# Changing a nanobody against a hemerythrin-like protein

A helical protein surface that mixes charged and nonpolar side chains poses a double problem: a binder must cover the nonpolar patches while compensating any charges that it takes away from water. The target here, a hemerythrin-like metal-binding protein, presents such a surface, and the binder is a nanobody. All structures and binding effects described, however reasonable they seem, are predictions and have not been measured.

Target sequence: MAFLKWSESLSVHVTEIDEQHQKLIQLINTLHDAMLEKKGKEVLGKILDELAAYTVYHFSTEEKYMEQCGYPGLAFHKKEHDTFVGKVESLIQDYQANKLGITIELMTFLKDWVSNHIQITDKKYSDTFNKNGII

Starting nanobody: EVQLVESGGGLVQPGGSLTLSCAASGFTFRTYVMAWYRQAPGKKRELVAGVYGEYGTVYMDSVKGRFTISRDNAKNSVYLQMNSLRAEDTAVYYCAAIRLRNRSDPYWGQGTLVTVSS

Modelled complex:
């Protein structure tokens, strides 16, 4: 059973964004599984790099659509994105400096943040995006 | 002073290949997402590919499998290998450097033109 499982309850009713959310979930699950299998620093570091790159891409996609639609919640939403990306950056820096391992507590944080952000914050833009032809 | 200098653009036939290069200076290259964007006439600038660290790559769907981004941190350089080029790939291609904490304010190069035409 996957550490974080996609379900239709996570849909934001925008096909491109749902696909990106599923990819983000996949990256989190890959990191979790690699941690449980005690994969080495290079393997975990590679997955963290992929997570960072994909997160930037995904958030840029959402923020682009929010700007295009004139979504009034953009500033609040972007602040949540920036907080998470800052945490991801700090994690990678500490991991590369051997100050931090990948633990179940960290994996739980990533899972909970992503699922809550999608369920609560992302869903707020669904109606606005759909009315502007972003489906 | 931050500088991103692109090179490698040109005219190429459909199905052909090009390699774009971007030389970076004036910032801590290793800690940035390095990316290629493109802008076709009359369109908004769009992300084509990005790389974080040595292995964290991302691609827009339409170029996946045809384009490969890579970086050389020792040379402060990022590359875009473009294969199986199509007319719709015609655009000015821009190198960008994106700090994770300040994604709204990337550094930009001046761009290099890629024209895919018979």
């Amino acid at each position: 059973m996957a550490f974080l499982k996609w379900s239709e309850s996570l849909s934001v009713h925008v096909t491109e964004i749902d696909e990106q959310h599923q990819k983000l979930i996949q990256l989190i699950n890959t990191l979790h599984d690699a941690m449980l299998e005690k994969k080495g620093k290079e393997v975990l570091g590679k997955i963290l790099d992929e997570l960072a790159a994909y997160t930037v891409y995904h958030f840029s996609t959402e923020e682009k659509y929010m700007e295009q639609c004139g979504y009034p919640g953009l500033a609040f939403h972007k602040k949540e994105h920036d907080t998470f990306v800052g945490k991801v950056e700090s994690l990678i820096q500490d991991y590369q400096a051997n100050k931090l391992g990948i633990t179940i507590e960290l994996m739980t944080f990533l899972k909970d943040w992503v699922s809550n952000h999608i369920q609560i914050t992302d869903k707020k833009y669904s109606d606005t995006f759909n009315k502007n032809g972003i489906i | 002073e931050v500088q991103l200098v692109e090179s490698g653009g040109g005219l190429v036939q459909p199905g052909g290949s090009l390699t774009l290069s971007c030389a970076a200076s004036g910032f801590t290259f290793r800690t940035y997402v390095m990316a290629w964007y493109r802008q076709a006439p009359g369109k908004k600038r769009e992300l084509v590919a990005g790389v974080y660290g040595e292995y964290g790559t991302v691609y827009m769907d339409s170029v996946k499998g045809r384009f490969t981004i890579s970086r050389d941190n020792a040379k402060n350089s990022v590359y875009l290998q473009m294969n199986s080029l199509r007319a719709e790939d015609t655009a000015v291609y821009y190198c960008a450097a994106i700090r994770l904490r300040n994604r709204s304010d990337p550094y930009w190069g001046q761009g290099t033109l890629v024209t895919v035409s018979s």

Residues are numbered sequentially along each chain, without an antibody numbering scheme. In the starting model, binder Y52, Y55 and V58 of the CDR2 loop lie along the target helix spanning K46 to Y57. In CDR3, binder L100, R101, R103 and S104 meet a neighboring region that includes target K78, D82, V85 and E89. Each mutant is built from and compared with the parent sequence, meaning the best design so far.

## E54R+G56N

The mutant E54R+G56N ranks far worse than the parent sequence. Binder E54 originally grazes target D49, and binder G56 sits just beside target D49, E50 and A53. An arginine might be expected to suit these acids, but the mutant cannot be placed reliably, so neither change can be judged from new contacts.

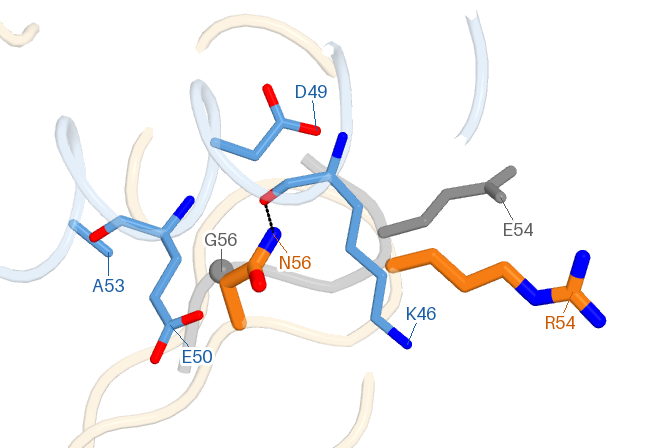
Binder changes E54R+G56N are shown near target K46, D49, E50 and A53, with old side chains gray, new ones orange and target residues blue. Throughout, dashed lines are the polar contacts of just the one model drawn; some don't hold up in repeat predictions, and the text doesn't count them.

## Y52L+R101H

With Y52L+R101H, predicted affinity falls steeply. In the parent sequence, binder Y52 rests against target D49, A52, A53 and I92, while binder R101 forms a salt bridge with target E89. Leucine lacks the broad ring and histidine is mostly uncharged, so either could weaken an interaction, although no dependable complex emerges to confirm this.

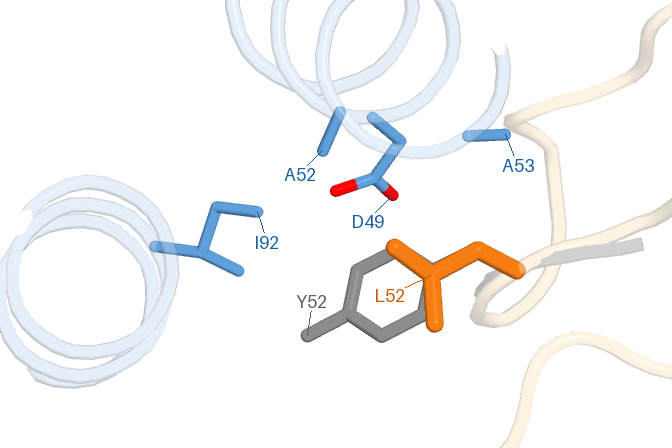
Binder Y52L is shown with target D49, A52, A53 and I92.

## G56K+V58M

G56K+V58M is strongly disfavored by the calculation. Binder V58 ordinarily lies against target Y54 and Y57, and binder G56 skims the same helix. Both replacements are longer and may crowd this close approach, but the mutant's binding geometry is unresolved.

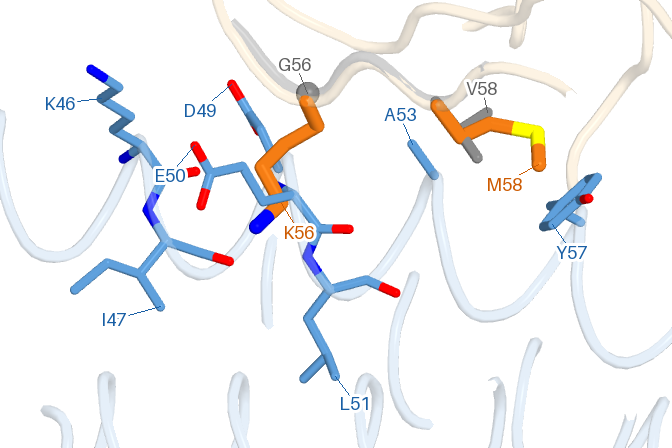
Binder G56K+V58M is overlaid on the parent pose near target D49, E50, A53 and Y57.

## G56Y+T57F

In G56Y+T57F, the modelled interface deteriorates sharply. Binder G56 and T57 both brush target A53 beforehand, and afterwards no trustworthy arrangement is found. Light contact need not imply spare room, and aromatic rings may be too large here.

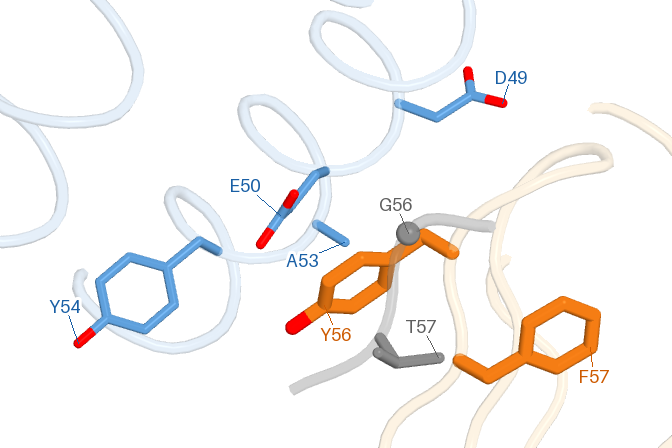
Binder G56Y+T57F appears beside target D49, E50, A53 and Y54.

## Y52P+Y59I

Y52P+Y59I is computed to be highly unfavorable. Proline removes the binder ring that covers target A52 and I92 and also constrains the backbone, whereas binder Y59 has only a marginal contact with target Y57 to lose. This suggests a larger role for Y52P, though the changes are not separated and the new pose is uncertain.

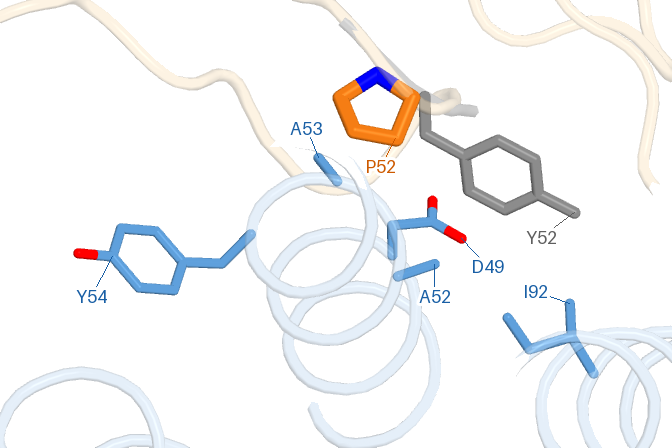
Binder Y52P is superimposed on the parent pose with target D49, A52, A53 and I92.

## G56Y+Y59E

With G56Y+Y59E, predicted affinity falls a long way. The original binder residues touch the target only lightly, and their replacements have no reliably modelled contacts. Bulk beside target D49, E50 and A53 is one possible cause, and extra negative charge near an acid-rich surface is another.

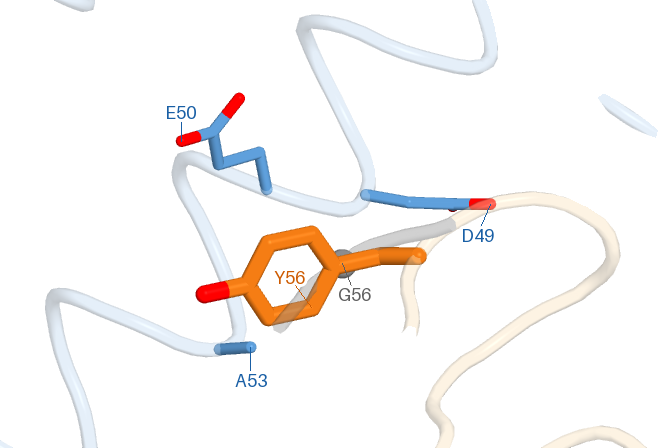
Binder G56Y is drawn with target D49, E50 and A53.

## G56H+V58I

The combination G56H+V58I ranks much worse. Isoleucine preserves the branched, nonpolar character of the valine facing target Y54 and Y57, while histidine adds a ring where the binder had no side chain. Added volume is again a plausible explanation, but the calculation settles on no clear placement.

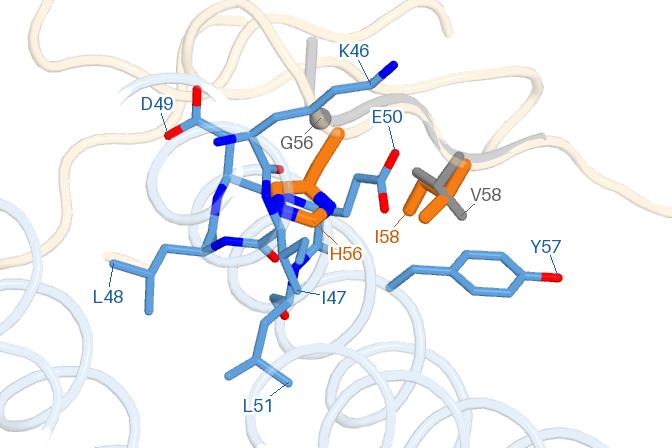
Binder G56H+V58I is laid onto the parent pose near target K46, D49, E50 and Y57.

## Y55S+S104N

Y55S+S104N leaves the ranking essentially unchanged, and the parent sequence is retained. Binder Y55 leans on target K46, whereas serine only grazes target K46 and D49. Binder S104 hydrogen-bonds to target K78; asparagine stays against that lysine but bonds to target D82 instead. One polar interaction appears to substitute for another.

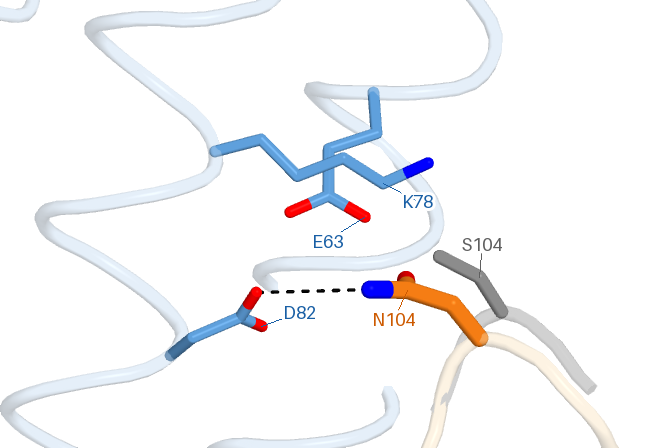
Binder S104N is shown among target E63, K78 and D82.

## R30L+Y52D

R30L+Y52D is heavily disfavored by the calculation. Binder R30 has no persistent target contact, while Y52D replaces a well-packed ring with a carboxylate near target D49. Lost packing and charge repulsion are reasonable inferences, though there is no credible mutant complex to inspect.

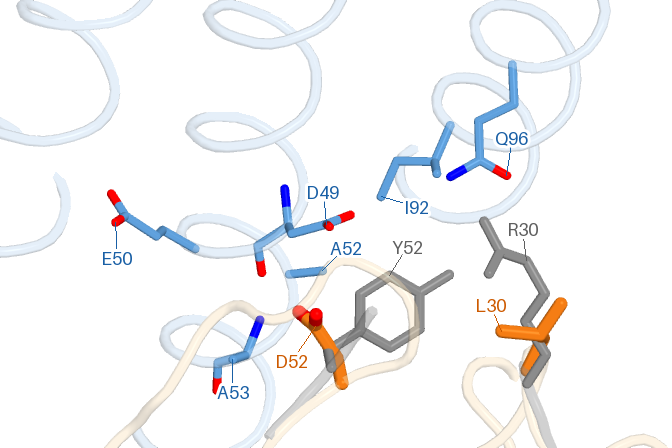
Binder R30L+Y52D is overlaid on the parent pose with target D49, E50, A52, A53 and I92.

## Y52K+R103I

Y52K+R103I brings a large fall in predicted affinity. Besides losing the tyrosine ring, the binder gives up the arginine that pairs with target E63 and D82 and lies against target V56 and V85. Any attraction between the new lysine and target D49 is insufficient to yield a well-defined pose.

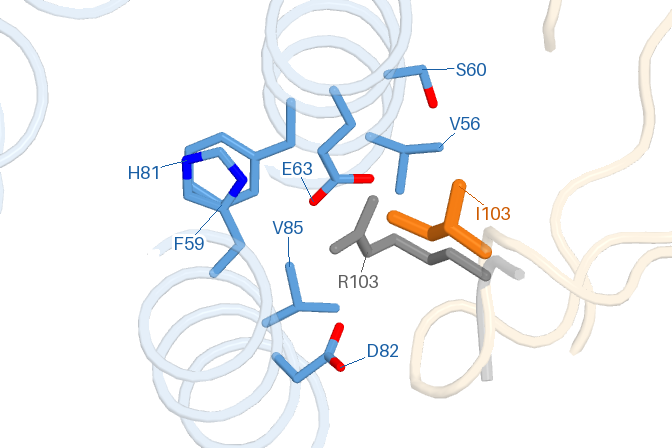
Binder R103I is superimposed on the parent pose near target V56, E63, D82 and V85.

## Y55S

Alone, Y55S is computed to be roughly neutral and is not carried forward. Packing against target K46 dwindles to a light touch, while binder E54 gains a backbone hydrogen bond with target D49, perhaps in compensation. The result also suggests that S104N has little effect in the earlier pair.

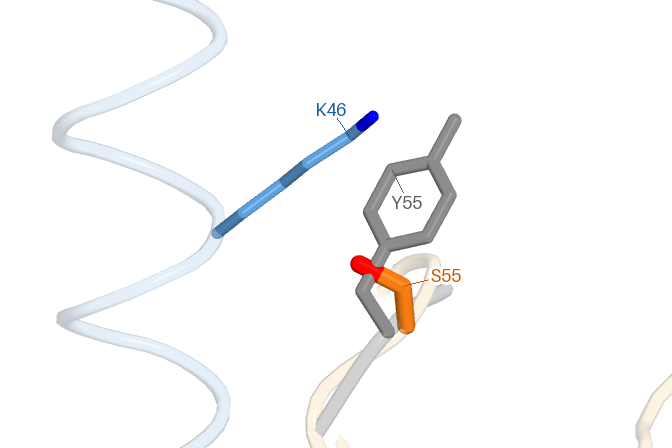
Binder Y55S appears next to target K46.

## R101S

With R101S, predicted affinity holds about steady, so the parent sequence stays. The binder loses its arginine's packing and salt bridge with target E89, but serine hydrogen-bonds to that glutamate through both backbone and side chain. A positive charge therefore seems dispensable at this position.

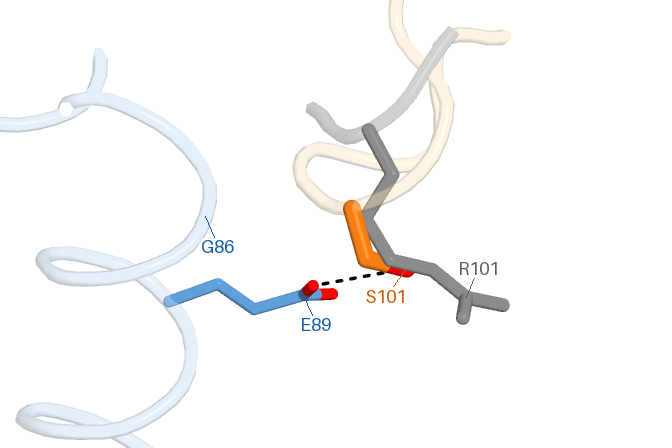
Binder R101S is drawn with target G86 and E89.

## G56I+Y59V

G56I+Y59V ranks far worse. The original glycine skims target D49, E50 and A53, and the tyrosine brushes target Y57; where their replacements sit cannot be established. Polar, charged, aromatic and aliphatic residues at binder position 56 all accompany poor results, which suggests a need for glycine's small size or backbone freedom, although each comes with a second change.

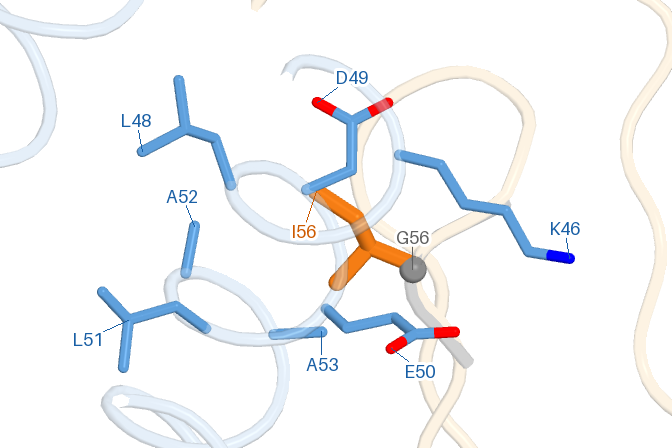
Binder G56I is overlaid on the parent pose near target K46, D49, E50 and A53.

## V58A

With V58A the modelled interface improves, and this mutant becomes the parent sequence. Alanine keeps the valine's contacts with target Y54 and Y57 and adds target A53. A smaller side chain plausibly lets the binder settle closer to the helix. That reading fits the poor mutants carrying methionine or isoleucine here, although both also change binder G56.

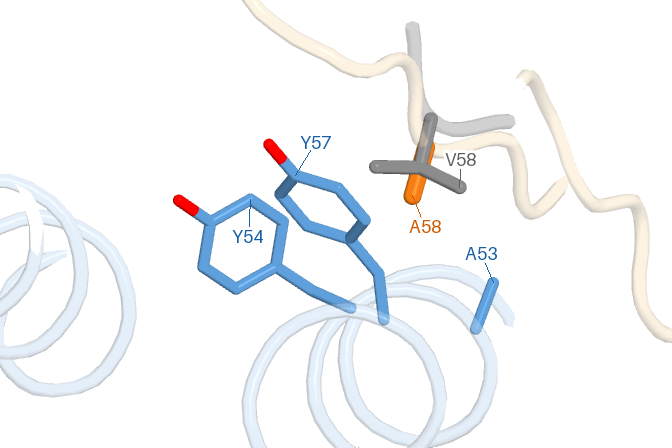
Binder V58A is shown against target A53, Y54 and Y57.

## G53R+R103P

G53R+R103P is favored by the calculation, and both changes join V58A in the parent sequence. Where binder G53 only grazes target D49, arginine packs against target D49 and Q96, forming a salt bridge with the first and a hydrogen bond with the second. Proline gives up the salt bridges from binder R103 to target E63 and D82, but rests on target D82 and V85 and removes a positive charge close to target K78. Elsewhere, binder R101 gains contact with target S90 and binder Y52 loses its packing against target A53. The new ion pair, relief of repulsion or a stiffer CDR3 could each contribute, and neither change can be credited alone.

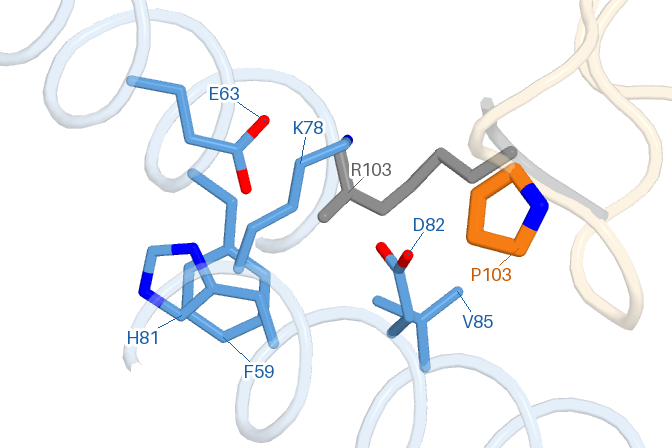
Binder R103P appears among target E63, K78, D82 and V85.

## T31I+V33L

For T31I+V33L predicted affinity rises, and both CDR1 changes are kept. Binder T31 has no lasting target contact, and isoleucine just reaches target E89. Binder V33 scarcely meets target V56, whereas the longer leucine packs against target A53 and V56, plausibly covering this nonpolar patch more fully. Binder L100 also gains a backbone-to-backbone hydrogen bond with target G86, while binder R101 loses its contact with target S90. The contacts point toward the leucine, but its effect is not isolated.

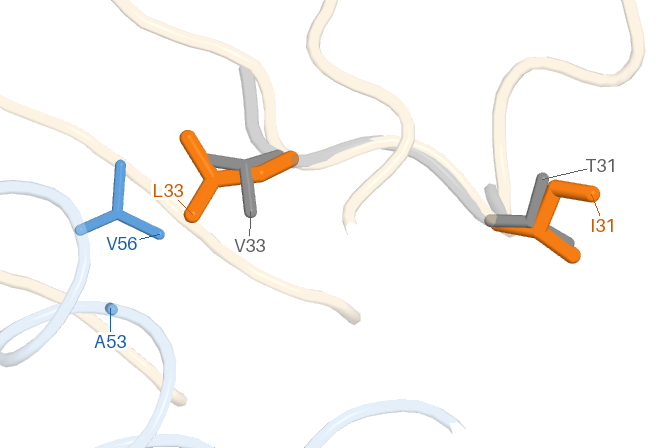
Binder T31I+V33L is drawn with target A53 and V56.

## T31I+V33L+G53R+V58A+R103P

The best design overall carries these five changes. It ranks far better than the starting nanobody, and its interface is predicted with confidence.

Final nanobody: EVQLVESGGGLVQPGGSLTLSCAASGFTFRIYLMAWYRQAPGKKRELVAGVYREYGTAYMDSVKGRFTISRDNAKNSVYLQMNSLRAEDTAVYYCAAIRLRNPSDPYWGQGTLVTVSS

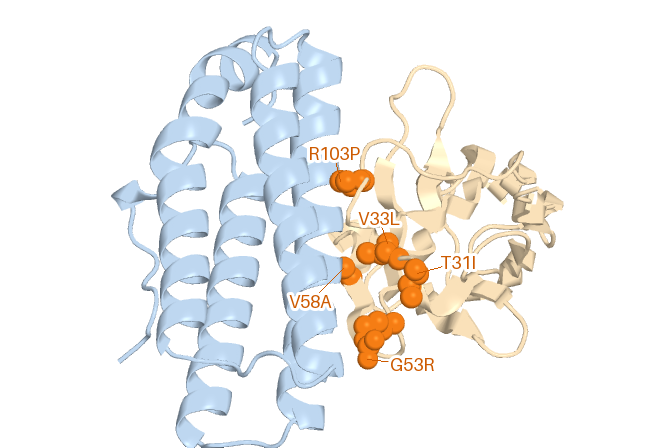
The whole final complex is shown with the target pale blue, the binder pale orange and the side chains that differ from the start as orange spheres.

The predictions favor a binder that fits closely over the target's nonpolar center. Binder Y52 covers target A52 and I92, a leucine at binder position 33 reaches target A53 and V56, and a small alanine at 58 meets target Y54 and Y57, with framework L47 and M60 also resting on Y57. In CDR3, nonpolar L100 and P103 cover target V85.

Around this center, the favored design pairs binder R53 with target D49, binder R99 and R101 with target E89, and binder E46 with target K64, while binder S104 hydrogen-bonds to target K78 and D82. Binder positions 55, 101 and 104 appear tolerant of small polar residues. The calculations argue against replacing binder Y52, giving position 56 a side chain or enlarging position 58, though each of these warnings rests on paired changes.